Side-chain changes in a minibinder against a PTS EIIA type-2 domain

The target, a PTS EIIA type-2 domain-containing protein: MLVDYLNDQNIHICDSVADWQQAITLSGDPLLKQGIITQRYIDEIIAEHGRTGPYYVLAPGVAMPHSRPENGSVGVGLSLLVIKQGVDFGSTDNDPVKVIFFLAAKDADSHISLISSLAELLDEEENIDLLATGNRETILEVINRY

The starting design, a 79-residue minibinder: NRKVKVFLRSLYAMAVSPVGNKEVLKRLVDKAIDGVDNGEDLEDVFNRLYEAFKKEIPDPEHNALFKEYTDEGIEFAKR

Modelled complex:
């Protein structure tokens, strides 16, 4: 259930960010502050994007930044950042990104579970629009269905 | 089948550390996505993805982990 990982403390809405690096840093910050990840975990996502491109931009308007637990994840967590104006990640077919699900998992089983739940949510194009344009109440209503 | 393609794309980063392994995995996942876009049977797509991974990455621990993901992908596709 996504509601086990997403609540008022790790859902954030902002109007704009300077670049995709700031988007990753901001989306990861709730998990960093909770001790679920280290700064290295965030740094490695940014570094890998620099090397191989935006490997975590999975659908139009949506990114799911994540890395291997060995890079600094000690728990399971999820954070949602909505950027109203969007930001380009360098993904030709998917930019601009407005919805960012920052993912931390400690092992394959927890990783598969989170990915499956997110993929079901993202299967409905209406949900992406509701997350991108909705207020906090609307976002929580969408999340609570999964 | 958007949800299946989202699942397939998430595989890109999860099992690989070395840059070379990411290159191979990206190519194999892109082929699987092509199969989905062409209307192929989804169980066949995932089974073919696993077999291609096994041939290119002959490490038993990585193969076992990747099979967990492709087996879950098959079940996910049925939902």
């Amino acid at each position: 259930m996504l509601v086990d990982y997403l609540n008022d403390q790790n859902i954030h809405i902002c109007d704009s960010v300077a670049d995709w690096q700031q988007a990753i840093t901001l989306s990861g910050d709730p998990l960093l502050k909770q001790g679920i990840i280290t700064q290295r975990y965030i740094d490695e996502i940014i570094a890998e994007h620099g090397r191989t491109g935006p490997y975590y931009v999975l659908a139009p308007g949506v990114a799911m930044p994540h890395s291997r637990p060995e890079n600094g994840s000690v728990g399971v967590g999820l954070s949602l950042l909505v950027i109203k104006q969007g930001v380009d990640f360098g993904s030709t077919d998917n930019d601009p990104v407005k919805v960012i699900f920052f993912l931390a998992a400690k092992d394959a089983d927890s990783h598969i579970s989170l990915i499956s739940s997110l993929a079901e949510l993202l299967d409905e194009e209406e949900n992406i629009d509701l997350l991108a344009t909705g207020n906090r109440e609307t976002i929580l209503e969408v999340i609570n269905r999964y | 089948n958007r949800k299946v393609k989202v699942f397939l794309r998430s595989l890109y980063a999860m099992a690989v550390s070395p840059v070379g392994n990411k290159e191979v995995l990206k190519r194999l996942v892109d082929k699987a996505i092509d199969g989905v876009d062409n209307g192929e049977d989804l169980e066949d797509v995932f089974n073919r993805l696993y077999e291609a991974f096994k041939k290119e990455i002959p490490d038993p621990e990585h193969n076992a982990l990747f099979k967990e993901y492709t087996d879950e992908g098959i079940e996910f596709a049925k939902r």

The target site has a nonpolar stretch that includes Leu58, Ile112, Ile115 and Ala119, the rings of Tyr55, His66 and His111, and acidic residues such as Glu120, Asp123 and Glu125. The binder faces it mainly with helices 1 and 4. Every structure and every effect on binding described here is computed, not measured.

1. Q: Tyr69, in binder helix 4, rests against target Ala108 and Ile112 and hydrogen-bonds to His111. Does predicted binding rise after Tyr69Trp? A: No, it stays about flat, and tyrosine is kept. Tryptophan preserves the packing but loses the hydrogen bond. Elsewhere, binder Met14, Pro18 and Lys22 gain contacts, while Phe7 leaves target Ile115. A large ring may matter more here than the hydrogen bond.

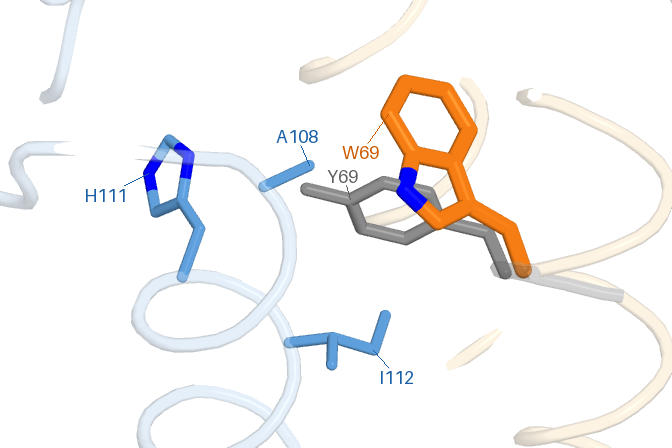
Tyr69Trp beside target Ala108, His111 and Ile112, with the old side chain gray, the new one orange and target residues blue. Here and below, any dashes link polar atoms that lie close in one sampled model; the discussion ignores those that don't recur across predictions.

2. Q: In binder helix 1, Lys3 touches target Ala119 and Asp123, with a backbone hydrogen bond to the latter. Binder Arg9 lies against target Leu58 and hydrogen-bonds to its backbone. Is Lys3Arg with Arg9Lys positive, negative or null for predicted affinity? A: Null, most likely, and neither is kept. The packing survives without those hydrogen bonds, perhaps because both side chains remain long and positive.

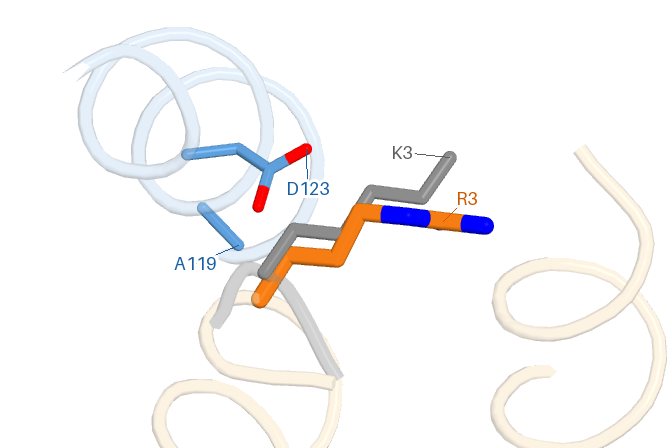
Lys3Arg with target Ala119 and Asp123.

3. Q: Binder Lys3 contacts target Ala119 and Asp123, while Arg79, at the binder's tail, forms a salt bridge with target Glu120. Does Lys3Arg with Arg79Trp strengthen binding? A: No, predicted binding gets weaker, and both are dropped. The mutant cannot be placed reliably on the target. Tryptophan cannot form a salt bridge, a plausible cost, but that change is not tested alone.

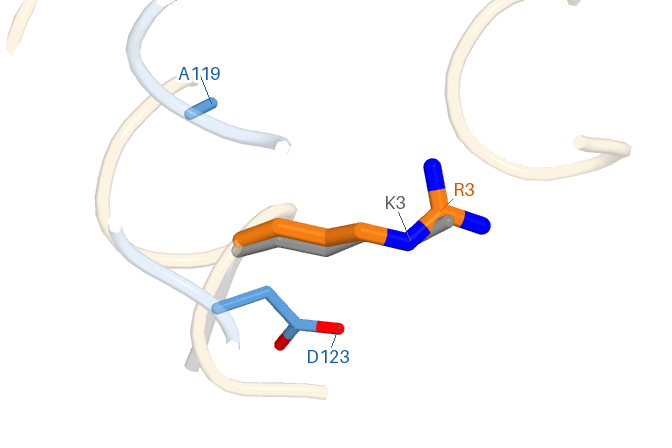
Lys3Arg near target Ala119 and Asp123.

4. Q: In binder helix 1, Phe7 meets target Ile115 and Met14 meets target His111. Does Phe7Val with Met14Ala compromise recognition? A: Yes, predicted recognition suffers, and the pair is set aside. No dependable arrangement of the complex emerges. Both changes remove nonpolar bulk and may leave the interface underfilled.

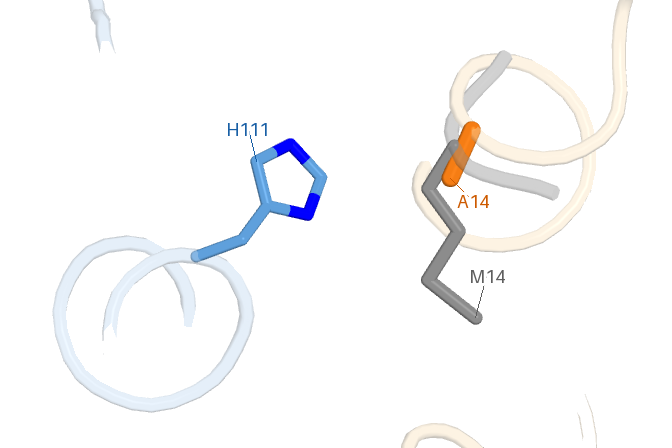
Met14Ala with target His111.

5. Q: Glu68, in binder helix 4, sits close to target Asp109, which is also negative. Does predicted binding rise after Glu68Lys? A: Yes, it rises, and this becomes the best design so far. Lys68 forms a salt bridge with target Asp109 and leans on Ala108. Turning repulsion into attraction probably explains the gain.

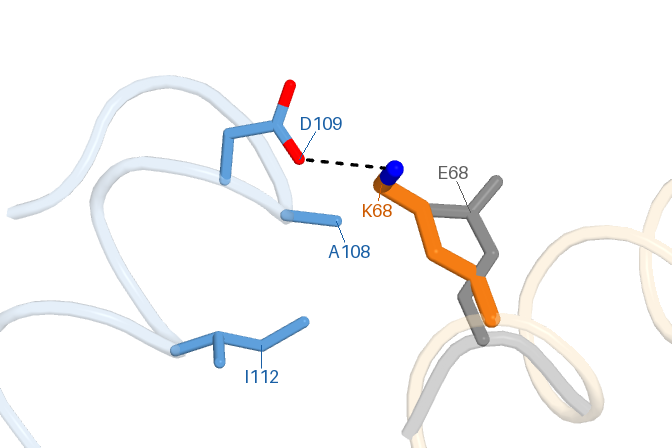
Glu68Lys with target Ala108, Asp109 and Ile112.

6. Q: In binder helix 1, Phe7 rests on target Ile115, and Val16 only grazes target His111. Is Phe7Ser with Val16Asn positive, negative or null for predicted affinity? A: Strongly negative, most likely, so neither is kept. The modelled placement is too uncertain to give contacts. Small polar side chains may pack poorly and support the helix less well, though the two effects cannot be separated.

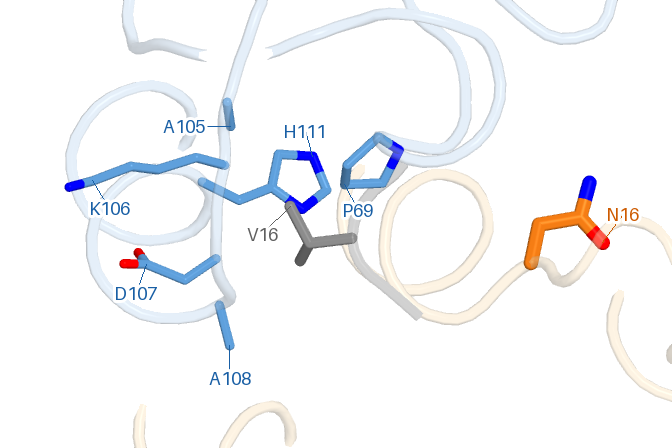
Val16Asn, with the mutant laid onto the earlier design's pose, near target Pro69, Ala108 and His111.

7. Q: In binder helix 1, Val6 touches target Ala119, while Met14 now just brushes target His66, Arg68 and His111. Does Val6Leu with Met14Leu strengthen binding? A: Yes, predicted binding is stronger, and both carry forward. Leu6 reaches target Leu58, Ala119 and Leu122, and Leu14 settles against target His111. The pair seems to fill the surface better, though neither change can be credited alone.

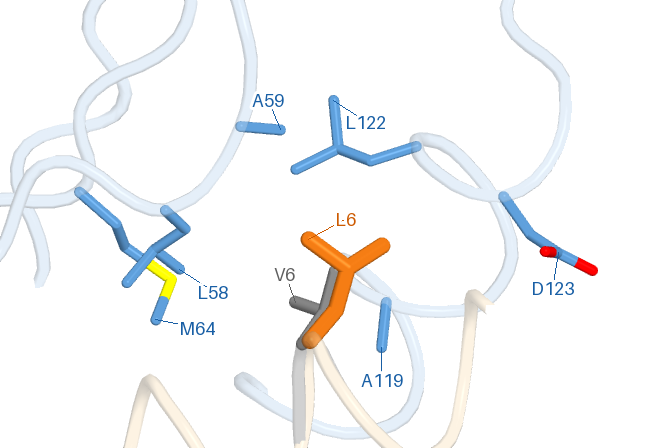
Val6Leu with target Leu58, Ala119 and Leu122.

8. Q: Arg2, early in binder helix 1, hydrogen-bonds to the backbone of target Leu122 and Asp123, lies along Asp123 and Glu125, and forms a salt bridge with Glu125. Does Arg2Leu compromise recognition? A: Yes, modelled recognition is poorer, so arginine stays. Leucine retains only the packing against target Asp123. This acidic patch probably needs the charge and hydrogen-bond donors that leucine's side chain lacks.

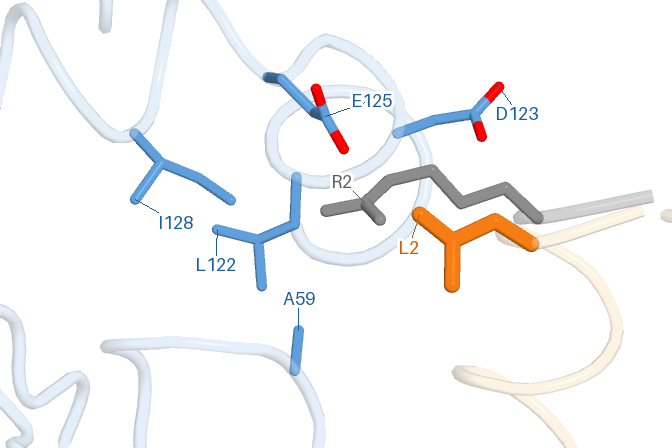
Arg2Leu with target Leu122, Asp123 and Glu125.

9. Q: Binder Tyr69 now lies against target Ala108, His111 and Ile112, hydrogen-bonding to His111. Does predicted binding rise after Tyr69His? A: No, it falls sharply, and tyrosine stays. Histidine holds only target Ile112, and binder Arg2 and Phe7 also lose contacts. Since tryptophan is tolerated without the hydrogen bond, the likelier problem is histidine's smaller, more polar ring.

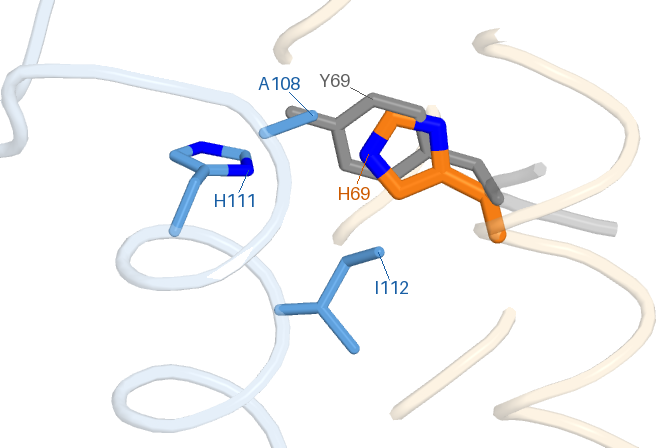
Tyr69His with target Ala108, His111 and Ile112.

10. Q: Binder Lys3 touches target Asp123 and shares a backbone hydrogen bond with it. Is Lys3Ala positive, negative or null for predicted affinity? A: Very negative, most likely, and lysine remains. Alanine makes the same contacts, so these do not explain the drop. Positive charge near the target's acidic residues may matter, which would fit the tolerance of arginine in mutant 2.

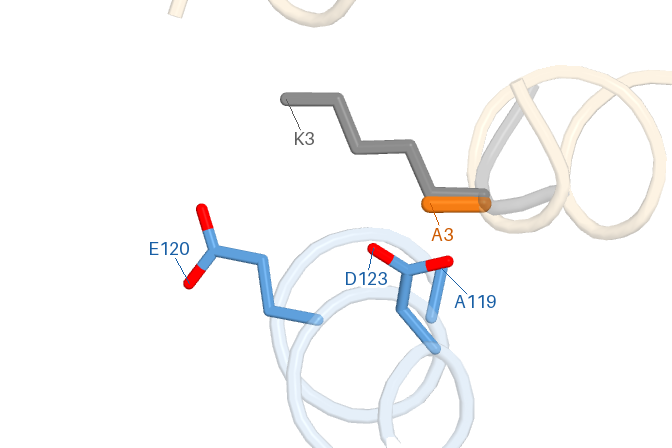
Lys3Ala with target Ala119, Glu120 and Asp123.

11. Q: Tyr12, in binder helix 1, rests on target Tyr55, and binder Arg79 pairs with target Glu120. Does Tyr12Met with Arg79Tyr strengthen binding? A: No, binding is expected to weaken, and both are dropped. Met12 scarcely reaches target Tyr55, and Tyr79 finds no lasting partner. The lost ring packing, the lost salt bridge or both could be responsible.

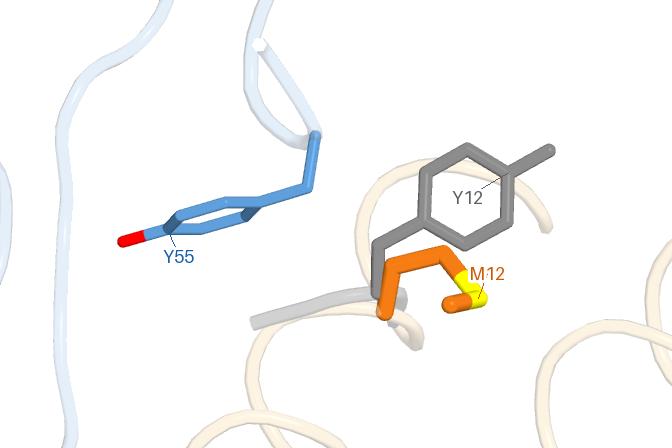
Tyr12Met with target Tyr55.

12. Q: Lys22, in binder helix 2, lies against target Glu48, with no salt bridge in the best design so far. Does Lys22Asn compromise recognition? A: No, predicted recognition improves, and the change carries forward. Asn22 hydrogen-bonds to target Glu48. A short amide may suit this spot better than a long, flexible lysine.

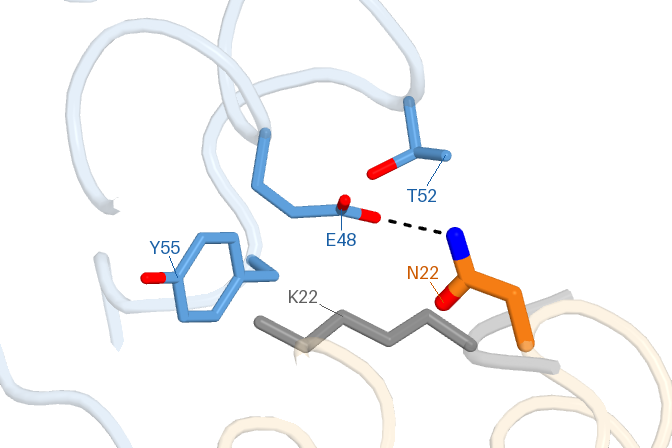
Lys22Asn with target Glu48, Thr52 and Tyr55.

13. Q: Neither Pro18, in binder helix 1, nor Pro58, in a binder loop, contacts the target consistently. Does predicted binding rise after Pro18Glu with Pro58Gly? A: Yes, it rises, and both are kept. The new residues' contacts do not explain why: Glu18 sits near the like-charged target Glu70, and Gly58 has no stable target partner. Binder Arg9 moves its hydrogen bond from the backbone of target Leu58 to Val57, and binder Ala13 replaces Ser10 in bonding to target His66. Binder Phe7 gains target Ser116, while Leu6 leaves target Leu58. Removing the prolines may let helix 1 reseat.

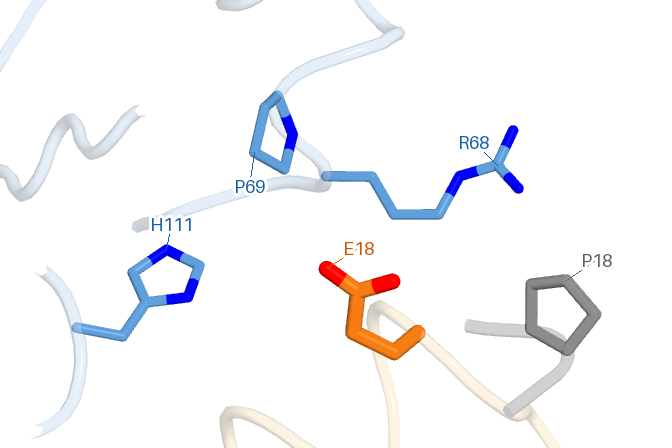
Pro18Glu, with the old binder laid onto the new pose, near target Arg68, Pro69 and His111.

14. Q: Binder Tyr12 still rests on target Tyr55. Is Tyr12Trp positive, negative or null for predicted affinity? A: Strongly negative, most likely, so tyrosine stays. Tryptophan only skims target Tyr55, and binder Arg9, Leu14 and Lys68 lose contacts with target Val57, Met64 and Ile112, respectively. The larger ring probably fits poorly and disturbs the wider interface.

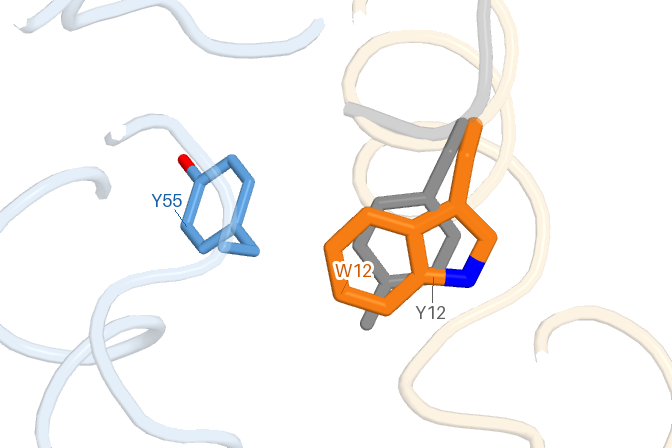
Tyr12Trp with target Tyr55.

15. Q: Glu72, in binder helix 4, touches target Ile112. Does Glu72Leu strengthen binding? A: No, predicted binding gets much weaker, and the change is dropped. Leucine still touches target Ile112, but binder Phe7 trades target Ser116 for Ile112, and binder Leu6 and Arg9 lose target Ala119 and Val57, respectively. A branched nonpolar side chain here may push helix 1 out of position.

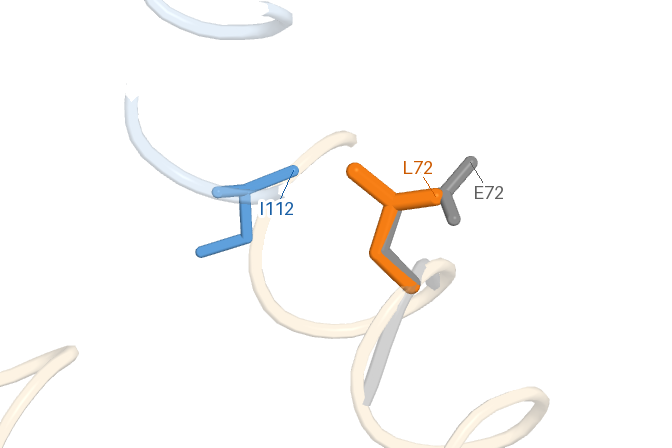
Glu72Leu with target Ile112.

16. Q: Leu11, in binder helix 1, makes only glancing contact with target Ile115. Does Leu11Ile compromise recognition? A: No, predicted recognition is essentially unaffected, and leucine is kept. Isoleucine is just as marginal, though binder Leu14 loses contact with target Met64. Swapping similar side chains so little engaged with the target probably matters little.

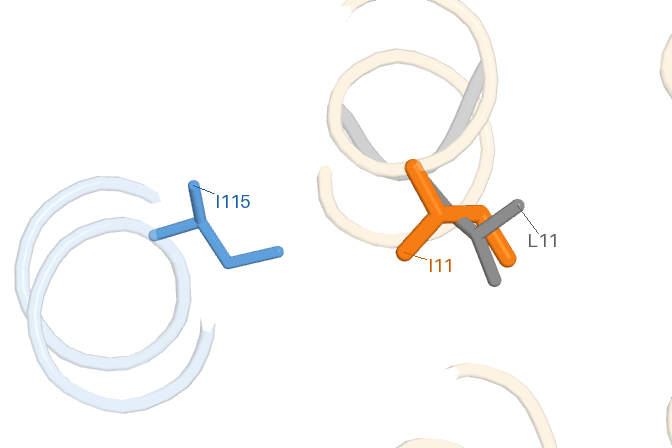
Leu11Ile with target Ile115.

17. Q: Binder Glu72 lies against target Ile112 in the best design so far. Does predicted binding rise after Glu72Gly? A: Yes, it rises, and the change is kept. Glycine hardly reaches target Ile112, but binder Leu14 gains a backbone hydrogen bond to target His66, and binder Tyr69 regains its bond to target His111. Binder Lys68 loses its salt bridge to target Asp109 and its contact with Ile112. Given the leucine result, less bulk here may let neighboring residues seat better.

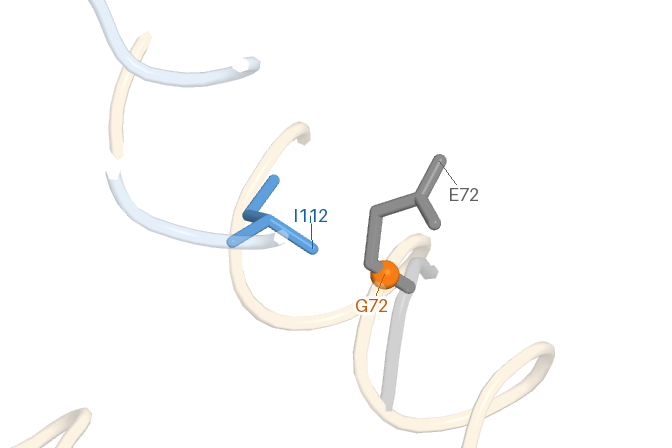
Glu72Gly with target Ile112.

The best design overall is mutant 17: NRKVKLFLRSLYALAVSEVGNNEVLKRLVDKAIDGVDNGEDLEDVFNRLYEAFKKEIGDPEHNALFKKYTDGGIEFAKR

It carries Val6Leu, Met14Leu, Pro18Glu, Lys22Asn, Pro58Gly, Glu68Lys and Glu72Gly. Its predicted binding is far better than the starting design's, and its interface is modelled with confidence.

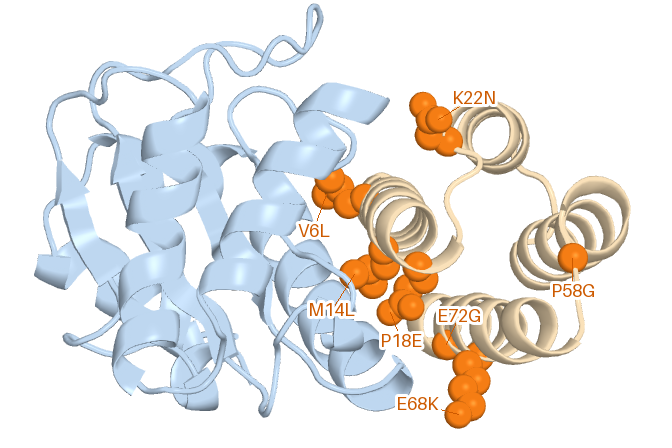
The final complex, with the target pale blue, the binder pale orange and side chains that differ from the start as orange spheres.

For this target, the predictions favor a nonpolar face on binder helix 1: Leu6 against target Ala119 and Leu122, Phe7 against target Ile112 and Ile115, and Leu14 against target Met64, His66 and His111. The evidence for these comes from paired changes. They also favor tyrosine at binder position 12, facing target Tyr55, and a large aromatic ring at binder position 69, facing target Ala108 and Ile112.

Around that core, they favor positive side chains at binder positions 2, 3 and probably 79, near target Glu125, Asp123 and Glu120. Lysine is preferred to glutamate at binder position 68, although its salt bridge does not persist. Also favored are binder Asn22, which ends up against target Thr52, glycine at 72, and the joint replacement of Pro18 and Pro58.

On the binder, the predictions argue against removing the charge at 2 or 3, and against tryptophan at 12, histidine at 69 or leucine at 72. Paired changes that shrink Phe7 or make Arg79 aromatic also fare poorly.